Q: What is the target, and where does the nanobody sit on it?

The target sequence: MPYPCTVPLEESRPAFLEELACFHDAAQTLDDHTLLGPSHAHGWSRLDCLVHVRMGLQELLAGIPARVTAPPDTDAASYWAAWETTADSDPVPGILMTRRTASAYSRPRHALEHLGHVTAGLQHAVRDMPDTAVLFQGHVLSAGDLLATWAVELVVHHHDLHTAAPTTPPAPAAVVIGRRTVEALHENLPPTNDDLSLVLAGFGRRL

The starting nanobody: DVQLVESGGGLVQPGGSLRLSCAASESISRFISMAWYRQGPGEQRELVAVIFSGGVAFYADSVKGRFTISRDNAKNMVYLLMSNLRPEDTAVYYCNRRRNDPWGQGTQVTVSS

Predicted complex (target, then binder):
Amino acid sequence: MPYPCTVPLEESRPAFLEELACFHDAAQTLDDHTLLGPSHAHGWSRLDCLVHVRMGLQELLAGIPARVTAPPDTDAASYWAAWETTADSDPVPGILMTRRTASAYSRPRHALEHLGHVTAGLQHAVRDMPDTAVLFQGHVLSAGDLLATWAVELVVHHHDLHTAAPTTPPAPAAVVIGRRTVEALHENLPPTNDDLSLVLAGFGRRL
Amino acid sequence: DVQLVESGGGLVQPGGSLRLSCAASESISRFISMAWYRQGPGEQRELVAVIFSGGVAFYADSVKGRFTISRDNAKNMVYLLMSNLRPEDTAVYYCNRRRNDPWGQGTQVTVSS
Repeated sequence: MPYPCTVPLEESRPAFLEELACFHDAAQTLDDHTLLGPSHAHGWSRLDCLVHVRMGLQELLAGIPARVTAPPDTDAASYWAAWETTADSDPVPGILMTRRTASAYSRPRHALEHLGHVTAGLQHAVRDMPDTAVLFQGHVLSAGDLLATWAVELVVHHHDLHTAAPTTPPAPAAVVIGRRTVEALHENLPPTNDDLSLVLAGFGRRL
Repeated sequence: DVQLVESGGGLVQPGGSLRLSCAASESISRFISMAWYRQGPGEQRELVAVIFSGGVAFYADSVKGRFTISRDNAKNMVYLLMSNLRPEDTAVYYCNRRRNDPWGQGTQVTVSS
């Protein structure tokens, strides 16, 4: 069981919004040809990765209004620990589903335009989000912890989308949240001053 | 409950090498990380090395350059290759994945001339 990891909304809201903007700006530099190339995520092109992120951000946007009065049963670390115990080991159907979805665009840059519309809507929804728990993916999360988990998700896929250094790096405030998440998942980590490397390692990425 | 069984310890002279093994009762491919710890006589248990699911490893300063952690997901094994052993490496060595998981029996490493 991880250490408790509770992120207040006043911290995670700006961190999430900054990373959302950084992710979007970095993605917008990718042209059609580049988007058809490989990502750091096994089995995914950069376009597949982009579409995966867009679908997840739409799920978040649809979930924000699902406010509940029940006390949170999941925090920013236990969300990821629960995934470890319940995740299915076969990635192939998900890879193929994402690839089929990505192929529905007549050009890769239309996926960038779609991401832009979702990003704009989500920026408004998150700025206005009350500090109230939500039911999300079967979990009751505080608003702060919900945005903290998505800040981490964006940081990791920021890496996956760019095989070379991105023009806009991940937002430092989101990387700090990611570091706190990995530290809560593990009891005794060696010291390191490279927060992004630790975050990526903690979420299974090669460096 | 995952069970972890350590082996490969023994008596070795300074400068020698050993390879410790950690056998898991369940698939390790989904574990975020696996770690080796050690506890010397009269000391607290300390982290030696961590390997994450993507293969990235981190080490305590006292063992950097001498020890190598690795994982073989196909065999459900984690290893600690120890080189250039010193008397201060004498300890019971344990593997673990999370702080709240039960600790195994460990494997004794003794480095003496």

A: It is a Micrococcales protein containing a mycothiol-dependent maleylpyruvate isomerase metal-binding domain. The site spans the target's H186 to P190 loop, helical patches around E84 and A201, and its N-terminus. Numbering is sequential along each chain, with no antibody scheme. All structures and binding outcomes here are predictions, with no measurements behind them.

Q: Is the first trial, F52Y in the binder's CDR2, predicted to strengthen or weaken binding?

A: It is predicted to weaken it. F52 rests against target H186, L198, A201 and G202, and with tyrosine the complex cannot be placed reliably. The added hydroxyl may be hard to accommodate in this setting. The parent sequence, meaning the best design so far, stays unchanged.

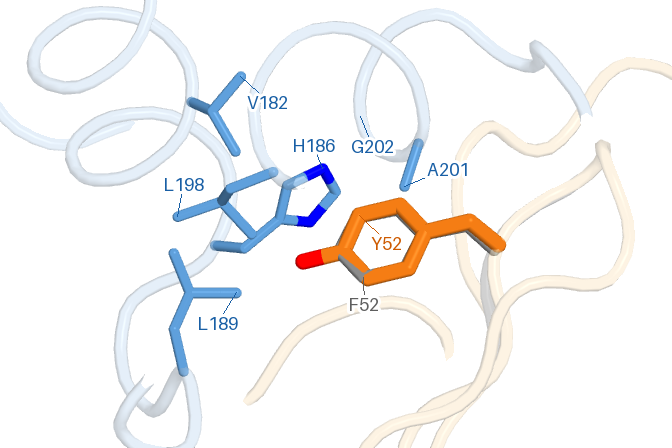
F52Y is shown with the old side chain gray, the new one orange, and target residues, including H186, L198 and A201, blue. Throughout, dashed lines are the polar contacts of just the one model drawn; the text counts only contacts that most of the models share.

Q: For I32L/S33E in CDR1, which way does binding move?

A: Upward: predicted binding improves, and both swaps are kept. Like serine, E33 hydrogen-bonds to target H186, but it also reaches the backbone of E187 and N188. L32 still touches target E84 and H186, losing the G202 contact and a backbone hydrogen bond to E84. A carboxylate suits backbone amides, though this trial cannot separate the swaps.

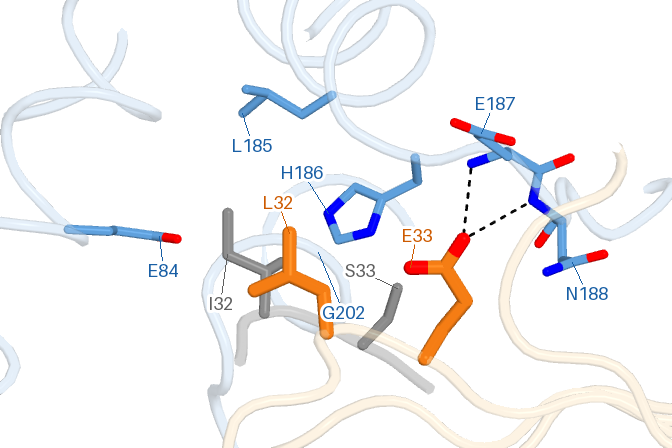
I32L/S33E is shown with target E84 and L185 through N188.

Q: What is expected of F58M in CDR2, relative to the parent sequence?

A: Likely improved binding, so it is carried forward. Methionine meets the same target residues as phenylalanine: P190, L198 and A201. Elsewhere, binder L47 gains contact with target L189, while binder R30 loses its salt bridge to D88. These mixed changes do not clearly explain the gain.

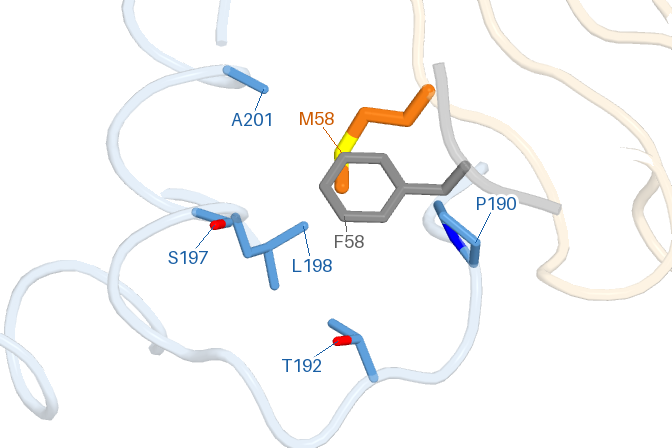
F58M is shown beside target P190, L198 and A201.

Q: Tighter or looser after V56F/M58F?

A: Tighter, as modelled, and this becomes the parent sequence. The binder shifts: position 56 keeps target A201 and trades G204 and R205 for P190, while the restored F58 leaves L198 and A201 to lie along N188, L189 and P190. Two aromatic rings around a proline plausibly fit well, but neither swap earns the credit alone.

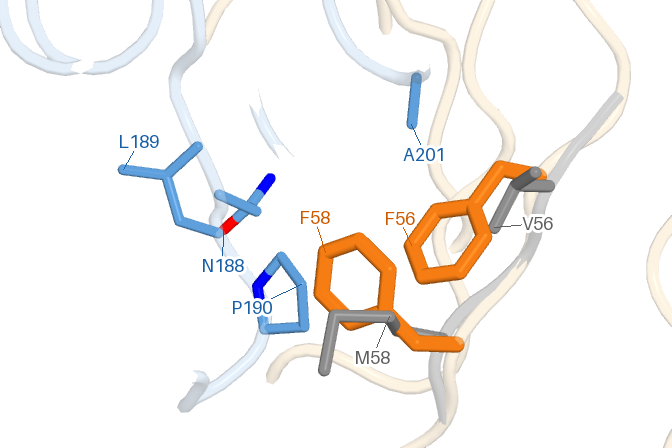
V56F/M58F is shown near target P190 and A201, with the old binder laid onto the new pose.

Q: Should R98G in CDR3 strengthen or weaken binding?

A: It is predicted to weaken it, and is dropped. R98 makes a salt bridge to target E84 and a hydrogen bond to the L185 backbone. Glycine only grazes target E187, so losing those polar links probably contributes.

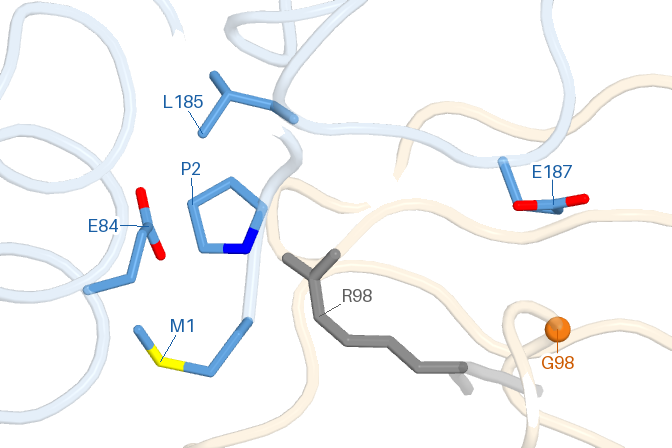
R98G is shown with target E84, L185 and E187.

Q: Which direction does binding take with E33S?

A: Sharply downward in the prediction. E33 hydrogen-bonds to target H186 and N188 and to the backbone of E187 and N188; serine yields no dependable binding mode. Although the starting design has serine here, the current arrangement seems to need glutamate's reach and charge, and E33 stays.

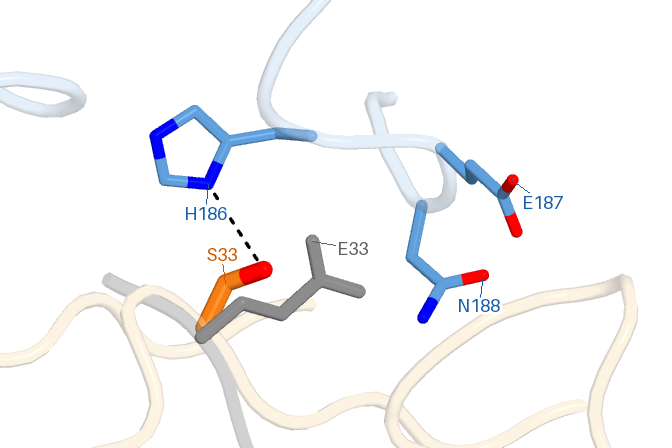
E33S is shown beside target H186, E187 and N188.

Q: How should E33D/F56H compare with the parent sequence?

A: Binding is expected to be greatly impaired, so neither is kept. Where the binder sits becomes uncertain. Aspartate may be too short for the target's H186 to N188 stretch, and histidine is more polar than the ring covering target P190 and A201. Either or both could be responsible.

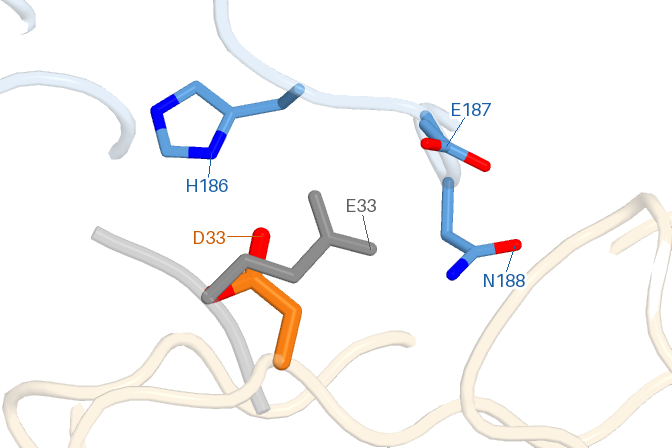
E33D is shown with target H186, E187 and N188.

Q: Tighter or looser with F52Y on the present parent sequence?

A: Tighter, by prediction, and it is adopted. Y52 keeps target H186, A201 and G202, gives up P190, and adds a hydrogen bond to the N188 backbone. The same swap loses in the first trial, so the intervening swaps and shifted pose may now offer the hydroxyl a partner.

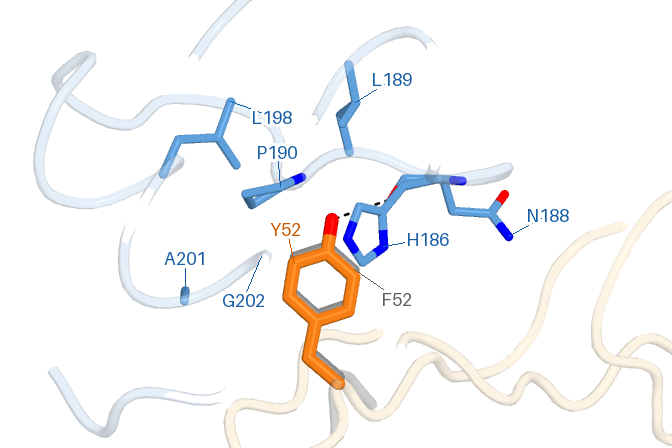
F52Y is shown among target H186, N188, A201 and G202.

Q: Is R30Y in CDR1 predicted to strengthen or weaken binding?

A: To weaken it greatly, so R30 stays. Arginine lies against target W83, E84 and A87 and hydrogen-bonds to the D88 backbone, whereas tyrosine just brushes T85. The binder moves, and its R97 and R98 lose their salt bridges to target E84, suggesting that R30 helps hold the orientation.

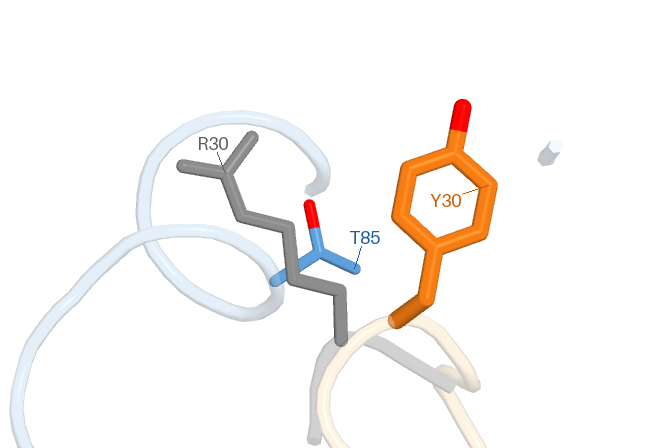
R30Y is shown near target T85, with the old binder laid onto the new pose.

Q: And the direction for R30Y/S53T?

A: Downward: modelled binding deteriorates, and both are discarded. Y30 contacts target T85, while position 53 goes from skimming target F203 and G204 to skimming E84. Again the pose moves and both E84 salt bridges disappear. The loss is smaller than with R30Y alone, though threonine's faint contact hardly explains why.

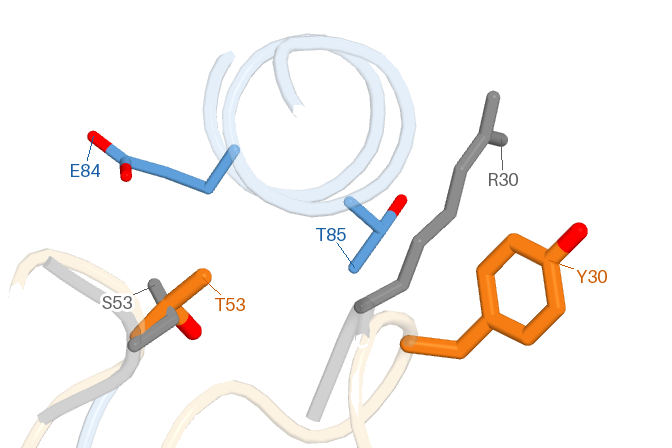
R30Y/S53T is shown near target E84 and T85, with the old binder laid onto the new pose.

Q: What is the expected outcome of F58L/N100E?

A: Likely much weaker binding than the parent sequence, which stands. No trustworthy complex emerges. Leucine removes the ring lying along target N188 to P190, and glutamate replaces an amide that hydrogen-bonds to the target's M1 backbone. Their effects cannot be separated.

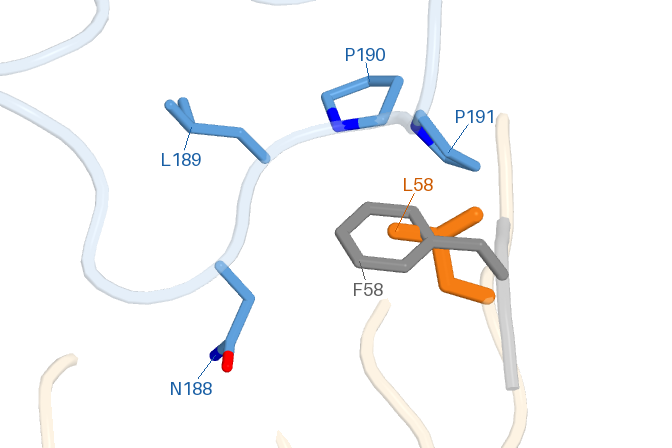
F58L is shown beside target N188 through P191.

Q: Tighter or looser after F56L/R99V?

A: Looser, as computed, so neither is retained. L56 only skims target P190, P191 and A201, where phenylalanine sits snugly on P190 and A201. V99 keeps the backbone hydrogen bond to target E187 but loses arginine's salt bridge to it and the contact with Y3. Both losses may matter.

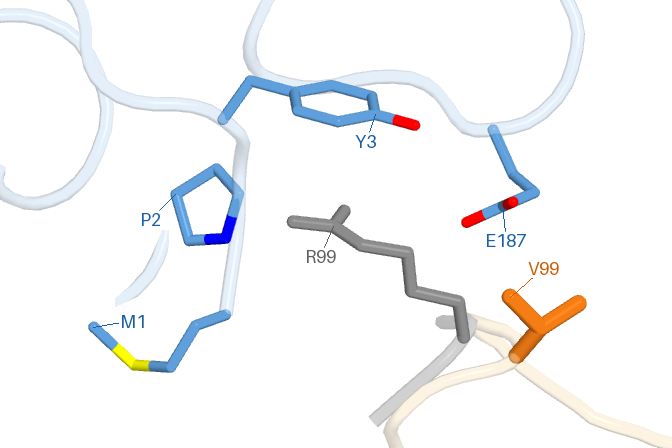
R99V is shown with target Y3 and E187.

Q: Would R98K strengthen or weaken binding?

A: It is predicted to weaken it, and arginine stays. Lysine hydrogen-bonds to the target's M1 backbone but misses E84 and L185, and binder R99 loses its Y3 contact and backbone bond to E187. Positive charge alone apparently cannot replace arginine's branched, hydrogen-bonding tip.

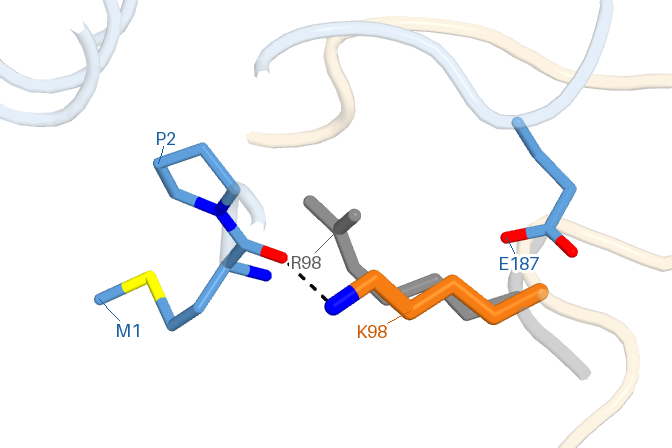
R98K is shown near target M1, P2 and E187, with the old binder laid onto the new pose.

Q: With Y52 now in the binder, which way does E33S move binding?

A: Steeply downward again, in the prediction, and it is rejected. Without glutamate's hydrogen bonds to target H186, E187 and N188, the binder has no convincing placement. Y52's bond to the same loop seems unable to compensate.

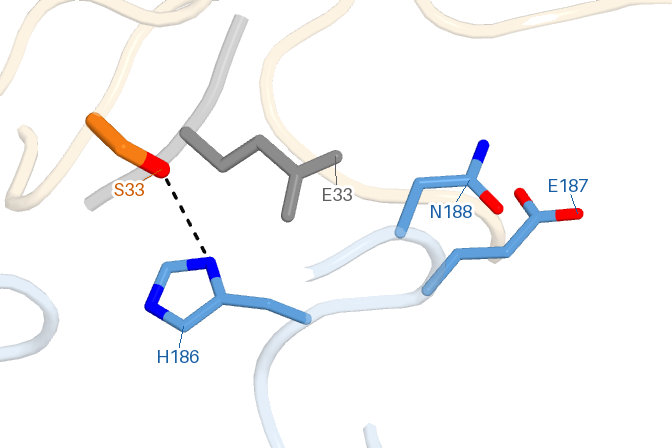
E33S is shown against target H186 through N188.

Q: How is R98P/R99Y expected to fare against the parent sequence?

A: Likely comparable, so the parent sequence remains. P98 gives up the links to target E84 and L185 but nestles against H186 and E187. Y99 loses the E187 salt bridge, keeps the backbone bond, spreads over target M1, P2 and Y3, and hydrogen-bonds to the A184 backbone. The new contacts may offset the lost charge pairs.

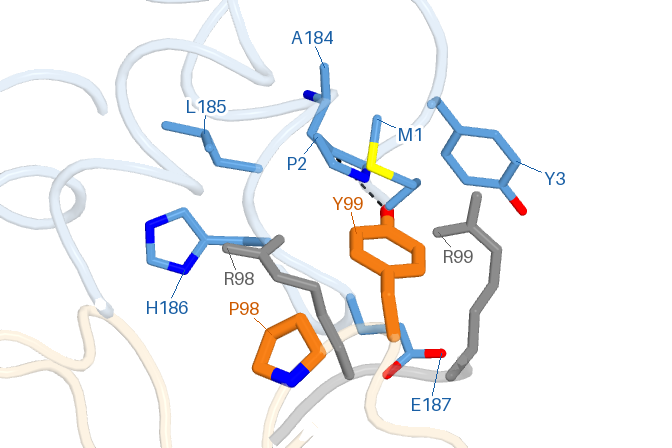
R98P/R99Y is shown with target M1 through Y3 and A184 through E187.

Q: Tighter or looser after Y52S?

A: Far looser, as modelled, so Y52 stays. The binder's position is no longer well defined. Serine keeps a hydroxyl, but is probably too small to cover target H186, A201 and G202 or reach the N188 backbone.

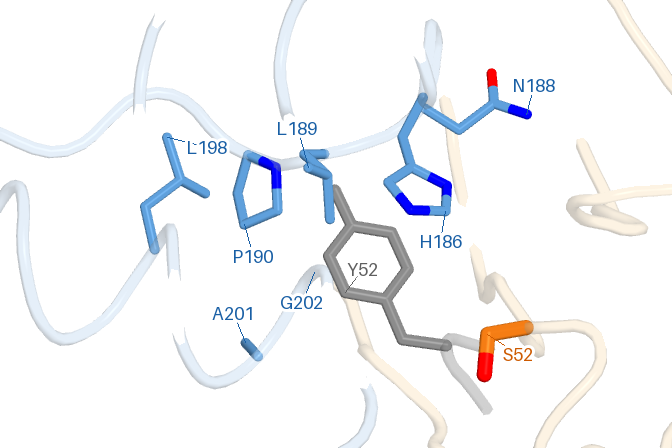
Y52S is shown among target H186, N188, A201 and G202.

Q: Is R98V predicted to strengthen or weaken binding?

A: To weaken it greatly, and it is dropped. Valine touches target E187 in place of arginine's contacts with M1, E84 and L185. Binder R99 gains hydrogen bonds to the target backbone at A184 and H186, apparently too little to compensate.

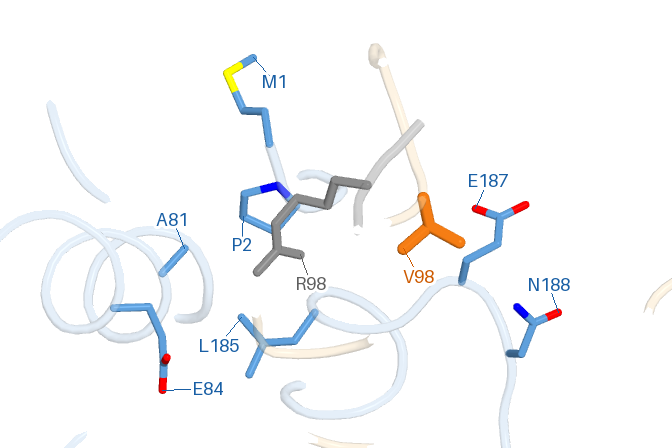
R98V is shown with target M1, E84, L185 and E187.

Q: Which design comes out best overall?

A: The one carrying I32L/S33E/F52Y/V56F, with position 58 back at phenylalanine. It is predicted to bind far better than the start, and its interface is modelled with confidence.

Its sequence: DVQLVESGGGLVQPGGSLRLSCAASESISRFLEMAWYRQGPGEQRELVAVIYSGGFAFYADSVKGRFTISRDNAKNMVYLLMSNLRPEDTAVYYCNRRRNDPWGQGTQVTVSS

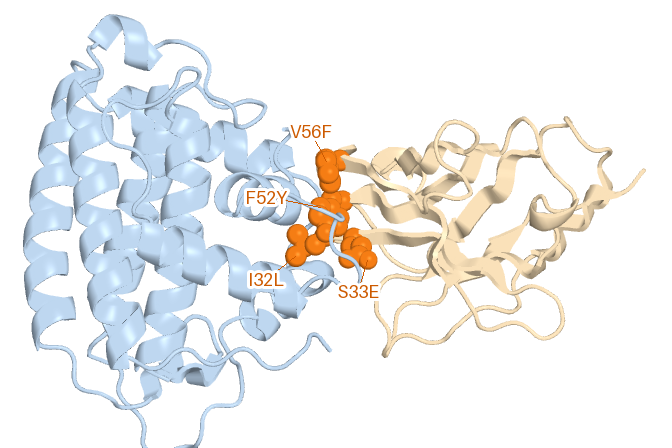
The final complex is shown with the target pale blue, the binder pale orange, and side chains that differ from the start as orange spheres.

Q: What does this target want from a binder?

A: The predictions favor hydrogen bonds into the target's H186 to N188 stretch, with aromatic rings alongside. On the binder, that means glutamate at 33, phenylalanines at 56 and 58 around target P190, and a ring at 52, where tyrosine helps only after the other swaps are in place. They also favor arginine at 30 beside target W83 to D88, at 97 and 98 facing E84, and at 99 facing E187, although P98 with Y99 does about as well.

They disfavor serine at 33 or 52, tyrosine at 30, and glycine, valine or lysine at 98. Aspartate at 33 and replacements of the final rings at 56 and 58 also look risky, but that evidence comes only from paired swaps.